User: The target is the winged helix DNA-binding protein from Levilactobacillus brevis.

Target sequence: MNKKLDIQQLMEQHVVLAKIIRENNKIVTDQGTLTVVQFYLLSQINSKKTEFETSKFSKKMDQNQSSVSAIISRMVRRGYLTSELGNDDRRKHEFKLTDKGQQLYKVALNRVTMQMMDEYHLILKQLGINTD

Starting binder: SREEIERLKKALEEVREDIKKLKESDDDPEESFVDFFVAFRNVREIFAKLVFLKAQSAEEGDDEELEKLFAMAKDLFRPIANLRDKFVERREQ

Modelled complex:
Amino acid sequence: MNKKLDIQQLMEQHVVLAKIIRENNKIVTDQGTLTVVQFYLLSQINSKKTEFETSKFSKKMDQNQSSVSAIISRMVRRGYLTSELGNDDRRKHEFKLTDKGQQLYKVALNRVTMQMMDEYHLILKQLGINTD
Amino acid sequence: SREEIERLKKALEEVREDIKKLKESDDDPEESFVDFFVAFRNVREIFAKLVFLKAQSAEEGDDEELEKLFAMAKDLFRPIANLRDKFVERREQ
């Protein structure tokens, strides 16, 4: 009896989390739509502190290399990134944000800053996770 | 699946390290906010996957390691929520 109720509660939590994640996995702006993974990609390529490394990005976002390559290729095709050949196989491509990519990144960052912070508080409250 | 549990363990340990760096940082650049946003998203994703795996598991042996990871993920929401409040206060200025 208790194990059956625990399983049902866990599945309900999973359904709620999955819905919230799906509704908040995209950043919709008047300049375009980004997934969270794409948004982070732009931020890391735009970073002045560190050089972008595909392997670190793959690990951080829990993406395999083929998925990262596909994401980057799509962003290049859509005009958000440019790609230039590097000097070795692992870092043979260097990436830069285009003006279009920088503009999208800035609008997306503002959207995230202003709206998703409050949504995350609501998510934690709905899941019964104590922030004490 | 033991492979999935090990993958989630590594991912969770990485997020814990990210949160530690954010707590120790004095920086207020947008990069710190982006790192916080990504860390929060990653803990949510890991937690959802752990809840699903726990709901699927009926065997007690599999539950021990999964319970440890579940507890670790829940413990990370508190410092993330505190960091969220920090960034919300800065935004209002």
């Amino acid at each position: 009896m208790n194990k059956k109720l625990d399983i049902q509660q866990l599945m309900e939590q999973h359904v709620v989390l999955a819905k919230i994640i799906r509704e908040n996995n995209k950043i919709v702006t008047d300049q375009g739509t980004l997934t969270v993974v794409q948004f982070y990609l732009l931020s890391q390529i735009n970073s002045k502190k560190t050089e972008f490394e595909t392997s670190k990005f793959s690990k951080k976002m829990d993406q395999n290399q083929s998925s990262v390559s596909a994401i980057i290729s799509r962003m290049v095709r859509r005009g958000y990134l440019t790609s230039e050949l590097g000097n070795d196989d692992r870092r043979k491509h260097e990436f830069k944000l285009t003006d279009k990519g920088q503009q999208l990144y800035k609008v997306a960052l503002n959207r995230v800053t202003m709206q998703m912070m409050d949504e995350y508080h609501l998510i934690l409250k709905q899941l019964g996770i104590n922030t004490d | 699946s033991r492979e999935e549990i090990e993958r989630l363990k590594k991912a969770l340990e990485e997020v814990r390290e990210d949160i530690k760096k954010l707590k120790e940082s004095d920086d207020d650049p947008e990069e710190s906010f982006v790192d916080f946003f990504v860390a929060f998203r990653n803990v949510r994703e890991i937690f959802a996957k752990l809840v699903f795996l726990k709901a699927q598991s009926a065997e007690e042996g599999d539950d021990e390691e999964l319970e440890k990871l579940f507890a670790m993920a829940k413990d990370l929401f508190r410092p993330i929520a505190n960091l969220r409040d920090k960034f919300v206060e800065r935004r209002e200025q």

Reply: All structures and binding changes here are computed predictions, unconfirmed by measurement.

User: Does asparagine in place of the binder's Asp35 damage the interface?

Reply: No, it is predicted to benefit binding. Both side chains only graze the target's Tyr40 and Gln44, so the contacts don't explain the gain, though removing a negative charge may matter. This variant becomes the parent.

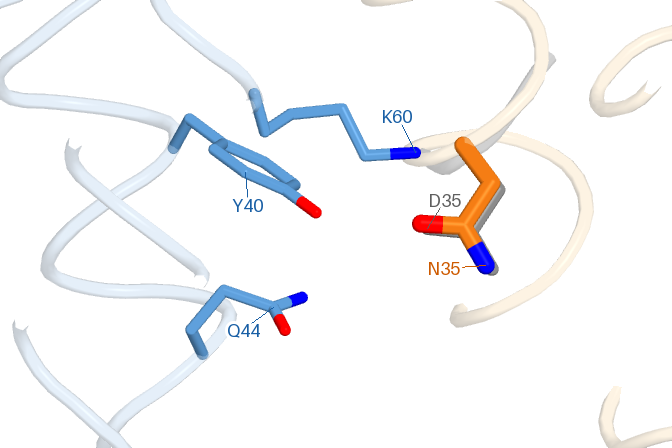
Asparagine (orange) in place of Asp35 (gray), with target residues Tyr40, Gln44 and Lys60 in blue. Throughout, dashed lines are the polar contacts of just the one model drawn; only those that persist from model to model count as bonds in the text.

User: How do lysine in place of Ala11 and isoleucine in place of Val38 change binding?

Reply: They boost predicted binding. Lys11 reaches the target's Asp62, where alanine had no steady partner. Ile38 sets a larger hydrophobic group against the same target residues as valine: Tyr40, Lys60 and Met61. Either could help, and both carry forward.

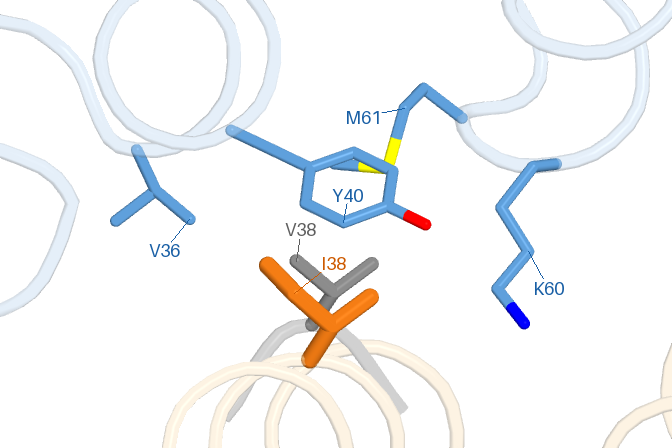
Isoleucine in place of Val38, near target Tyr40, Lys60 and Met61.

User: With tryptophan in place of Phe37, does the binder attach better?

Reply: No, it is predicted to attach less well. The larger ring keeps the target's Val36, Phe39, Val112 and Met116 and adds Ile27, but hydrogen bonds to target Tyr105, Lys60 and Asn25 give way to others. Its bulk may shift the binder's second helix.

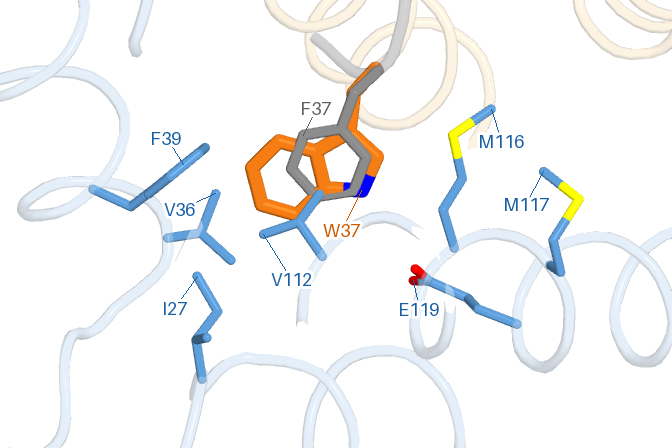
Tryptophan in place of Phe37, among target Ile27, Val36, Phe39 and Met116.

User: Does that tryptophan, together with arginine in place of Phe77, damage the interface?

Reply: Yes, predicted binding suffers greatly. Phe77 lies against the target's Leu124 and Ile129, while arginine keeps only Ile129. Since tryptophan alone costs less, the charged side chain probably suits this hydrophobic patch poorly.

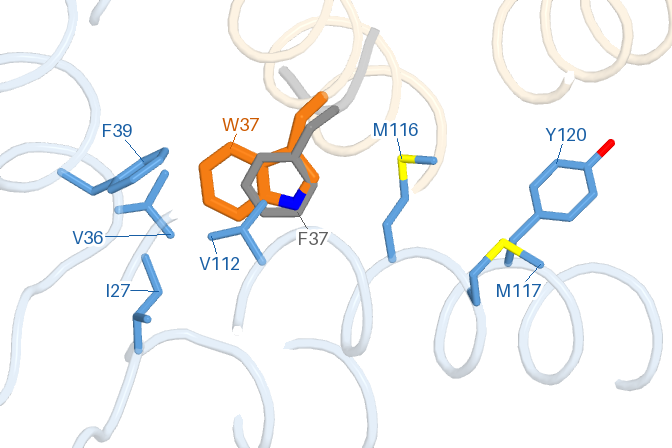
Tryptophan in place of Phe37, with target Phe39, Val112, Met116 and Tyr120.

User: What do aspartate in place of Glu30 and leucine in place of Ile38 do to binding?

Reply: They erode it in the model. The shorter Asp30 still touches the target's Leu109 but loses the hydrogen bond to Tyr105. Leu38 keeps target Tyr40 and Met61 but leaves Lys60. The two effects can't be separated.

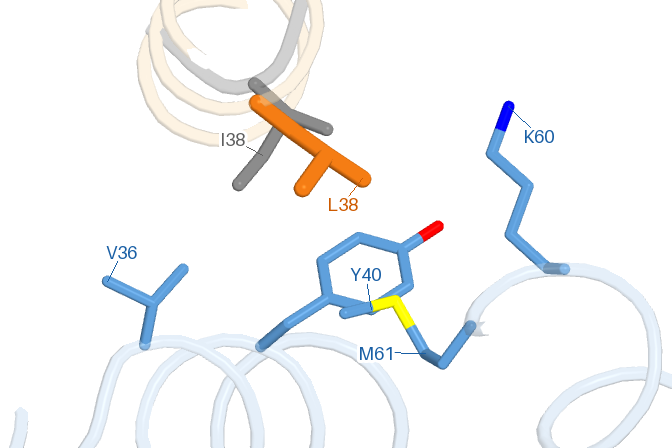
Leucine in place of Ile38, near target Tyr40, Lys60 and Met61.

User: Does threonine in place of Lys11 make the binder attach better?

Reply: No, it is expected to attach less well. Lysine rests against the target's Asp62, whereas threonine finds no lasting contact. A long, positive side chain seems useful opposite this acid.

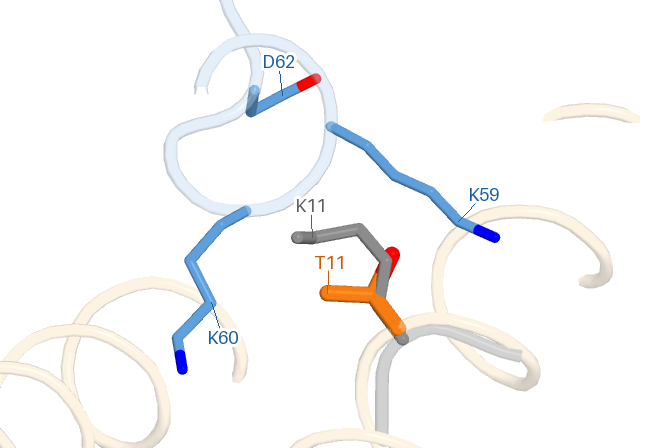
Threonine in place of Lys11, with target Lys59, Lys60 and Asp62.

User: Would tyrosine in place of Val34 harm the interface?

Reply: Yes, modelled binding suffers badly. Valine nestles against the target's Phe39 and Tyr40. Tyrosine trades Phe39 for Met61, and the binder's first helix loses salt bridges to target Lys59 and Asp62. The ring probably doesn't fit, displacing the binder.

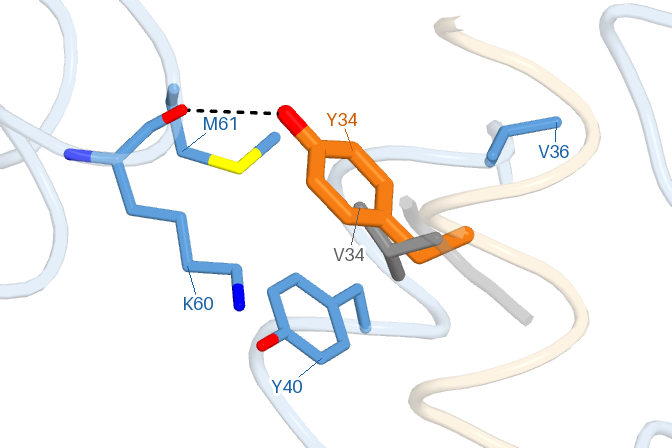
Tyrosine in place of Val34, near target Tyr40 and Met61, with the old binder laid onto the new pose.

User: How do phenylalanine in place of Glu31 and proline in place of the binder's own Asp62 affect binding?

Reply: They weaken predicted binding. Phe31 touches the target's Ser47 and Lys49 but cannot form glutamate's salt bridge to that lysine. Pro62, in a loop, gives up a faint contact with target Lys3 and restricts the backbone. Either edit could be responsible.

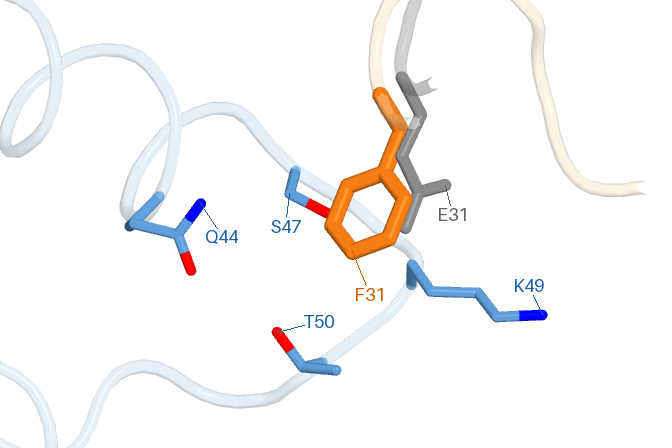
Phenylalanine in place of Glu31, beside target Ser47 and Lys49.

User: Is attachment better with leucine in place of Val51?

Reply: Yes, it is predicted to be better. Valine contacts the target's Leu10 and His14, and the longer leucine contacts Gln13 and His14. Elsewhere, the backbone of binder Phe77 gains a hydrogen bond to target Tyr120, though some other contacts lapse. Leucine may seat the helix more snugly. This is the new parent.

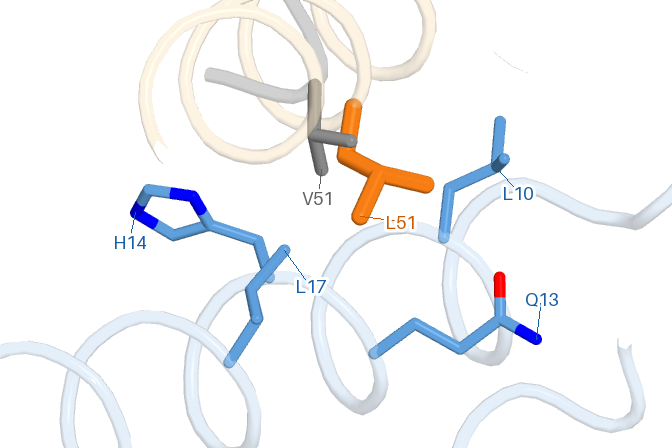
Leucine in place of Val51, with target Leu10, Gln13 and His14.

User: Does methionine in place of Arg44 damage the interface?

Reply: No, binding is expected to hold. Methionine loses the salt bridge to the target's Glu119 but, like arginine, lies against Ile21 and Ile123. That nonpolar contact may matter more than the charge, or new hydrogen bonds from binder Arg41 may compensate. The parent keeps arginine.

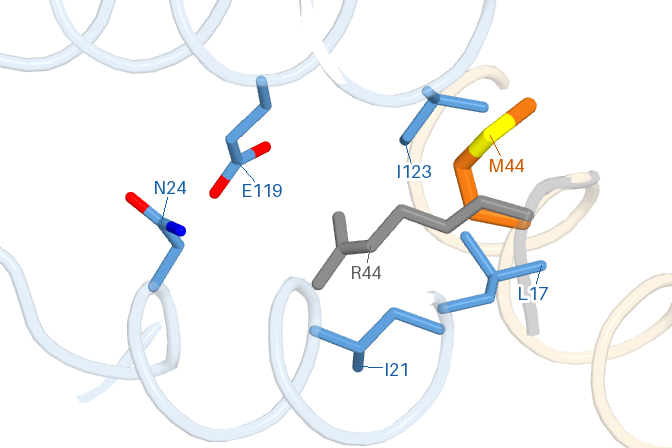
Methionine in place of Arg44, near target Ile21, Glu119 and Ile123.

User: What happens to binding with threonine in place of Ala55 and tyrosine in place of Phe77?

Reply: It falls sharply in the prediction. Thr55 keeps the target's Leu10 and Met11, but nearby binder Ala48 loses its backbone hydrogen bond to target His14. Tyr77 retains target Leu124 and Ile129 but loses Ile123. Each edit brings a hydroxyl to a hydrophobic surface, so either may be costly.

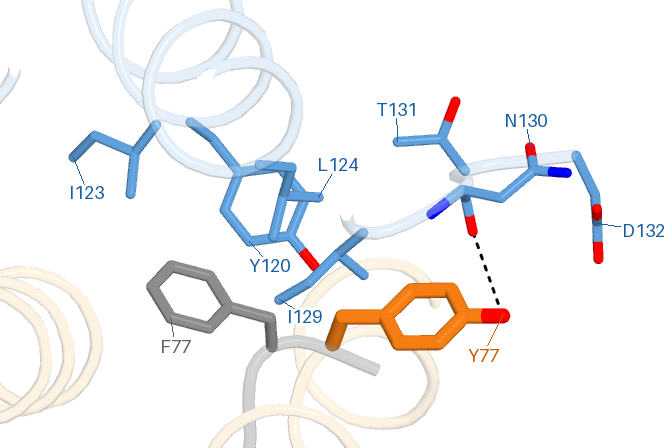
Tyrosine in place of Phe77, with target Tyr120, Ile123, Leu124 and Ile129.

User: Does the binder attach better with tryptophan in place of Phe37 and glutamate in place of Phe77?

Reply: No, it attaches less well in the model. Trp37 keeps phenylalanine's partners. Glu77 leaves the target's Tyr120, Ile123 and Leu124 for the loop beyond, hydrogen bonding to the backbone of Thr131, which may offset some lost packing. Tryptophan alone is also unfavorable, so glutamate's share is unclear.

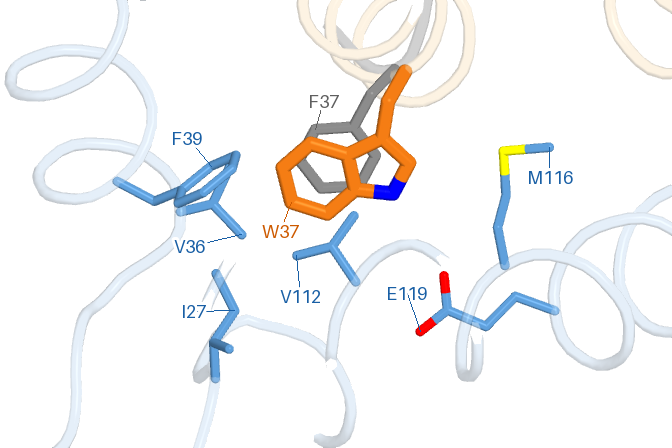
Tryptophan in place of Phe37, among target Val36, Phe39, Val112 and Met116.

User: Does histidine in place of Phe77 hurt the interface?

Reply: Yes, predicted binding suffers greatly. Histidine keeps only the target's Ile129, losing Ile123, Leu124 and the backbone hydrogen bond to Tyr120. This single edit suggests that a smaller, more polar ring cannot cover the patch.

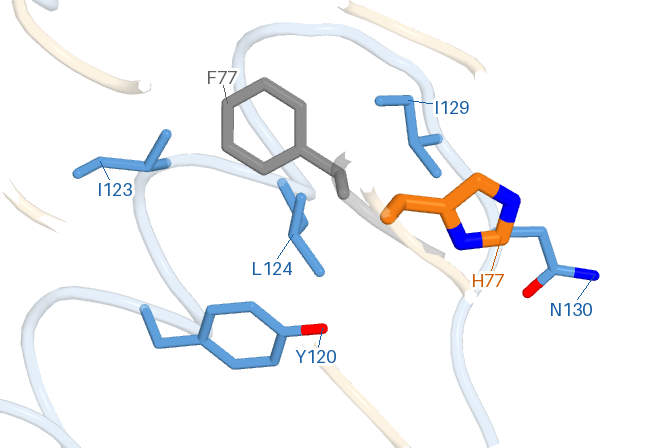
Histidine in place of Phe77, with target Ile123, Leu124 and Ile129.

User: How do tyrosine in place of Glu31 and asparagine in place of Arg91 change binding?

Reply: They erode computed binding. Tyr31 leans on the target's Lys49, which glutamate only brushes in this parent. The shorter Asn91 loses arginine's contact with target Leu109 and scarcely reaches Thr113. Lost charge or reach could explain it, but neither edit is isolated.

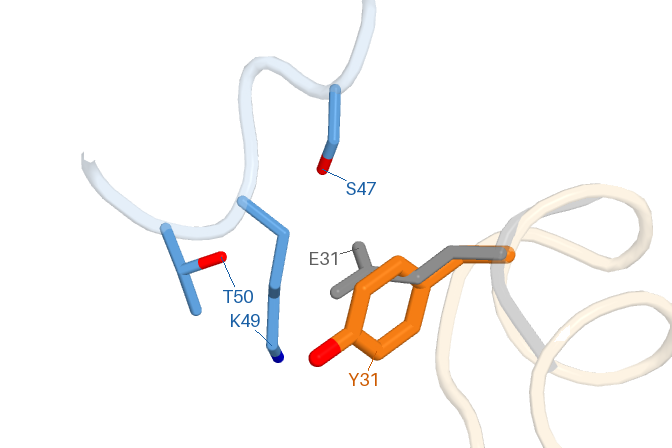
Tyrosine in place of Glu31, beside target Ser47, Lys49 and Thr50.

User: With isoleucine in place of Arg84, does the binder attach better?

Reply: Yes, it is predicted to attach better. Both residues meet the target's Tyr120, but a compact hydrophobic side chain may suit that ring better. Binder Phe77 now also rests against Tyr120, and binder Glu59 reaches target Ile7. This variant becomes the parent.

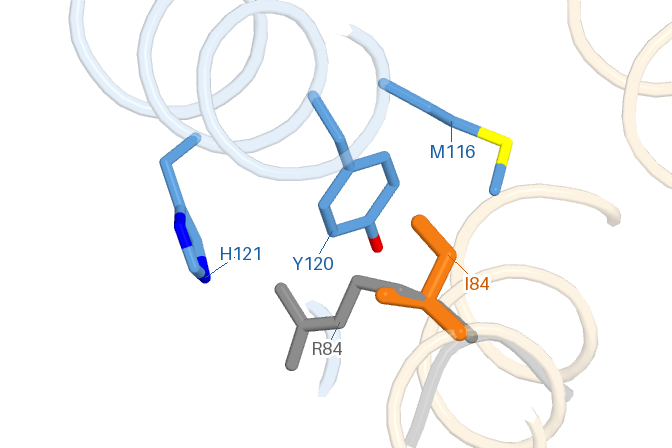
Isoleucine in place of Arg84, near target Met116, Tyr120 and His121.

User: Would tyrosine in place of Phe47 damage the interface?

Reply: No, predicted binding holds. Either ring contacts the target's Leu17, Leu127 and Ile129, so the hydroxyl seems tolerated without adding anything. The parent keeps phenylalanine.

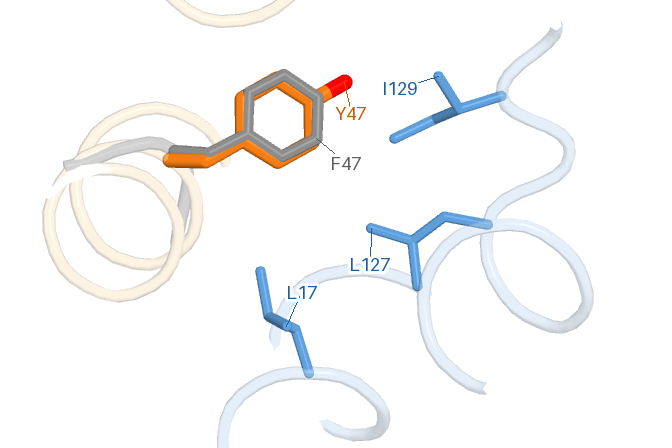
Tyrosine in place of Phe47, with target Leu17, Leu127 and Ile129.

User: Which design is best overall?

Reply: The current parent, carrying Lys11, Asn35, Ile38, Leu51 and Ile84, is predicted to bind far better than the starting binder.

Its sequence: SREEIERLKKKLEEVREDIKKLKESDDDPEESFVNFFIAFRNVREIFAKLLFLKAQSAEEGDDEELEKLFAMAKDLFRPIANLIDKFVERREQ

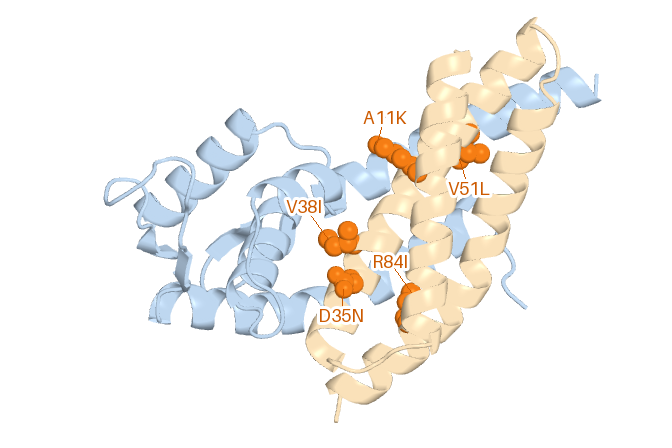
The final complex, with the target pale blue, the binder pale orange and the changed side chains as orange spheres.

User: What does this target want from a binder?

Reply: The predictions favor a closely fitted hydrophobic face. On the binder's second helix, that means small Val34 against target Phe39 and Tyr40, Phe37 among target Val36, Phe39, Val112 and Met116, and Leu51 beside target Gln13 and His14. Ile38 fits too, though it is never varied alone. On the third helix, they favor Phe77 over target Ile123, Leu124 and Ile129, and Ile84 against target Tyr120.

Around that face, they favor a long, positive Lys11 opposite target Asp62, and neutral asparagine over aspartate at binder position 35. Binder position 44 tolerates methionine, and 47 tyrosine.

They disfavor larger rings at binder positions 34 and 37, a short side chain at 11, and polar replacements at 77. Aromatics at 31 also look unpromising, though that evidence comes only from paired edits.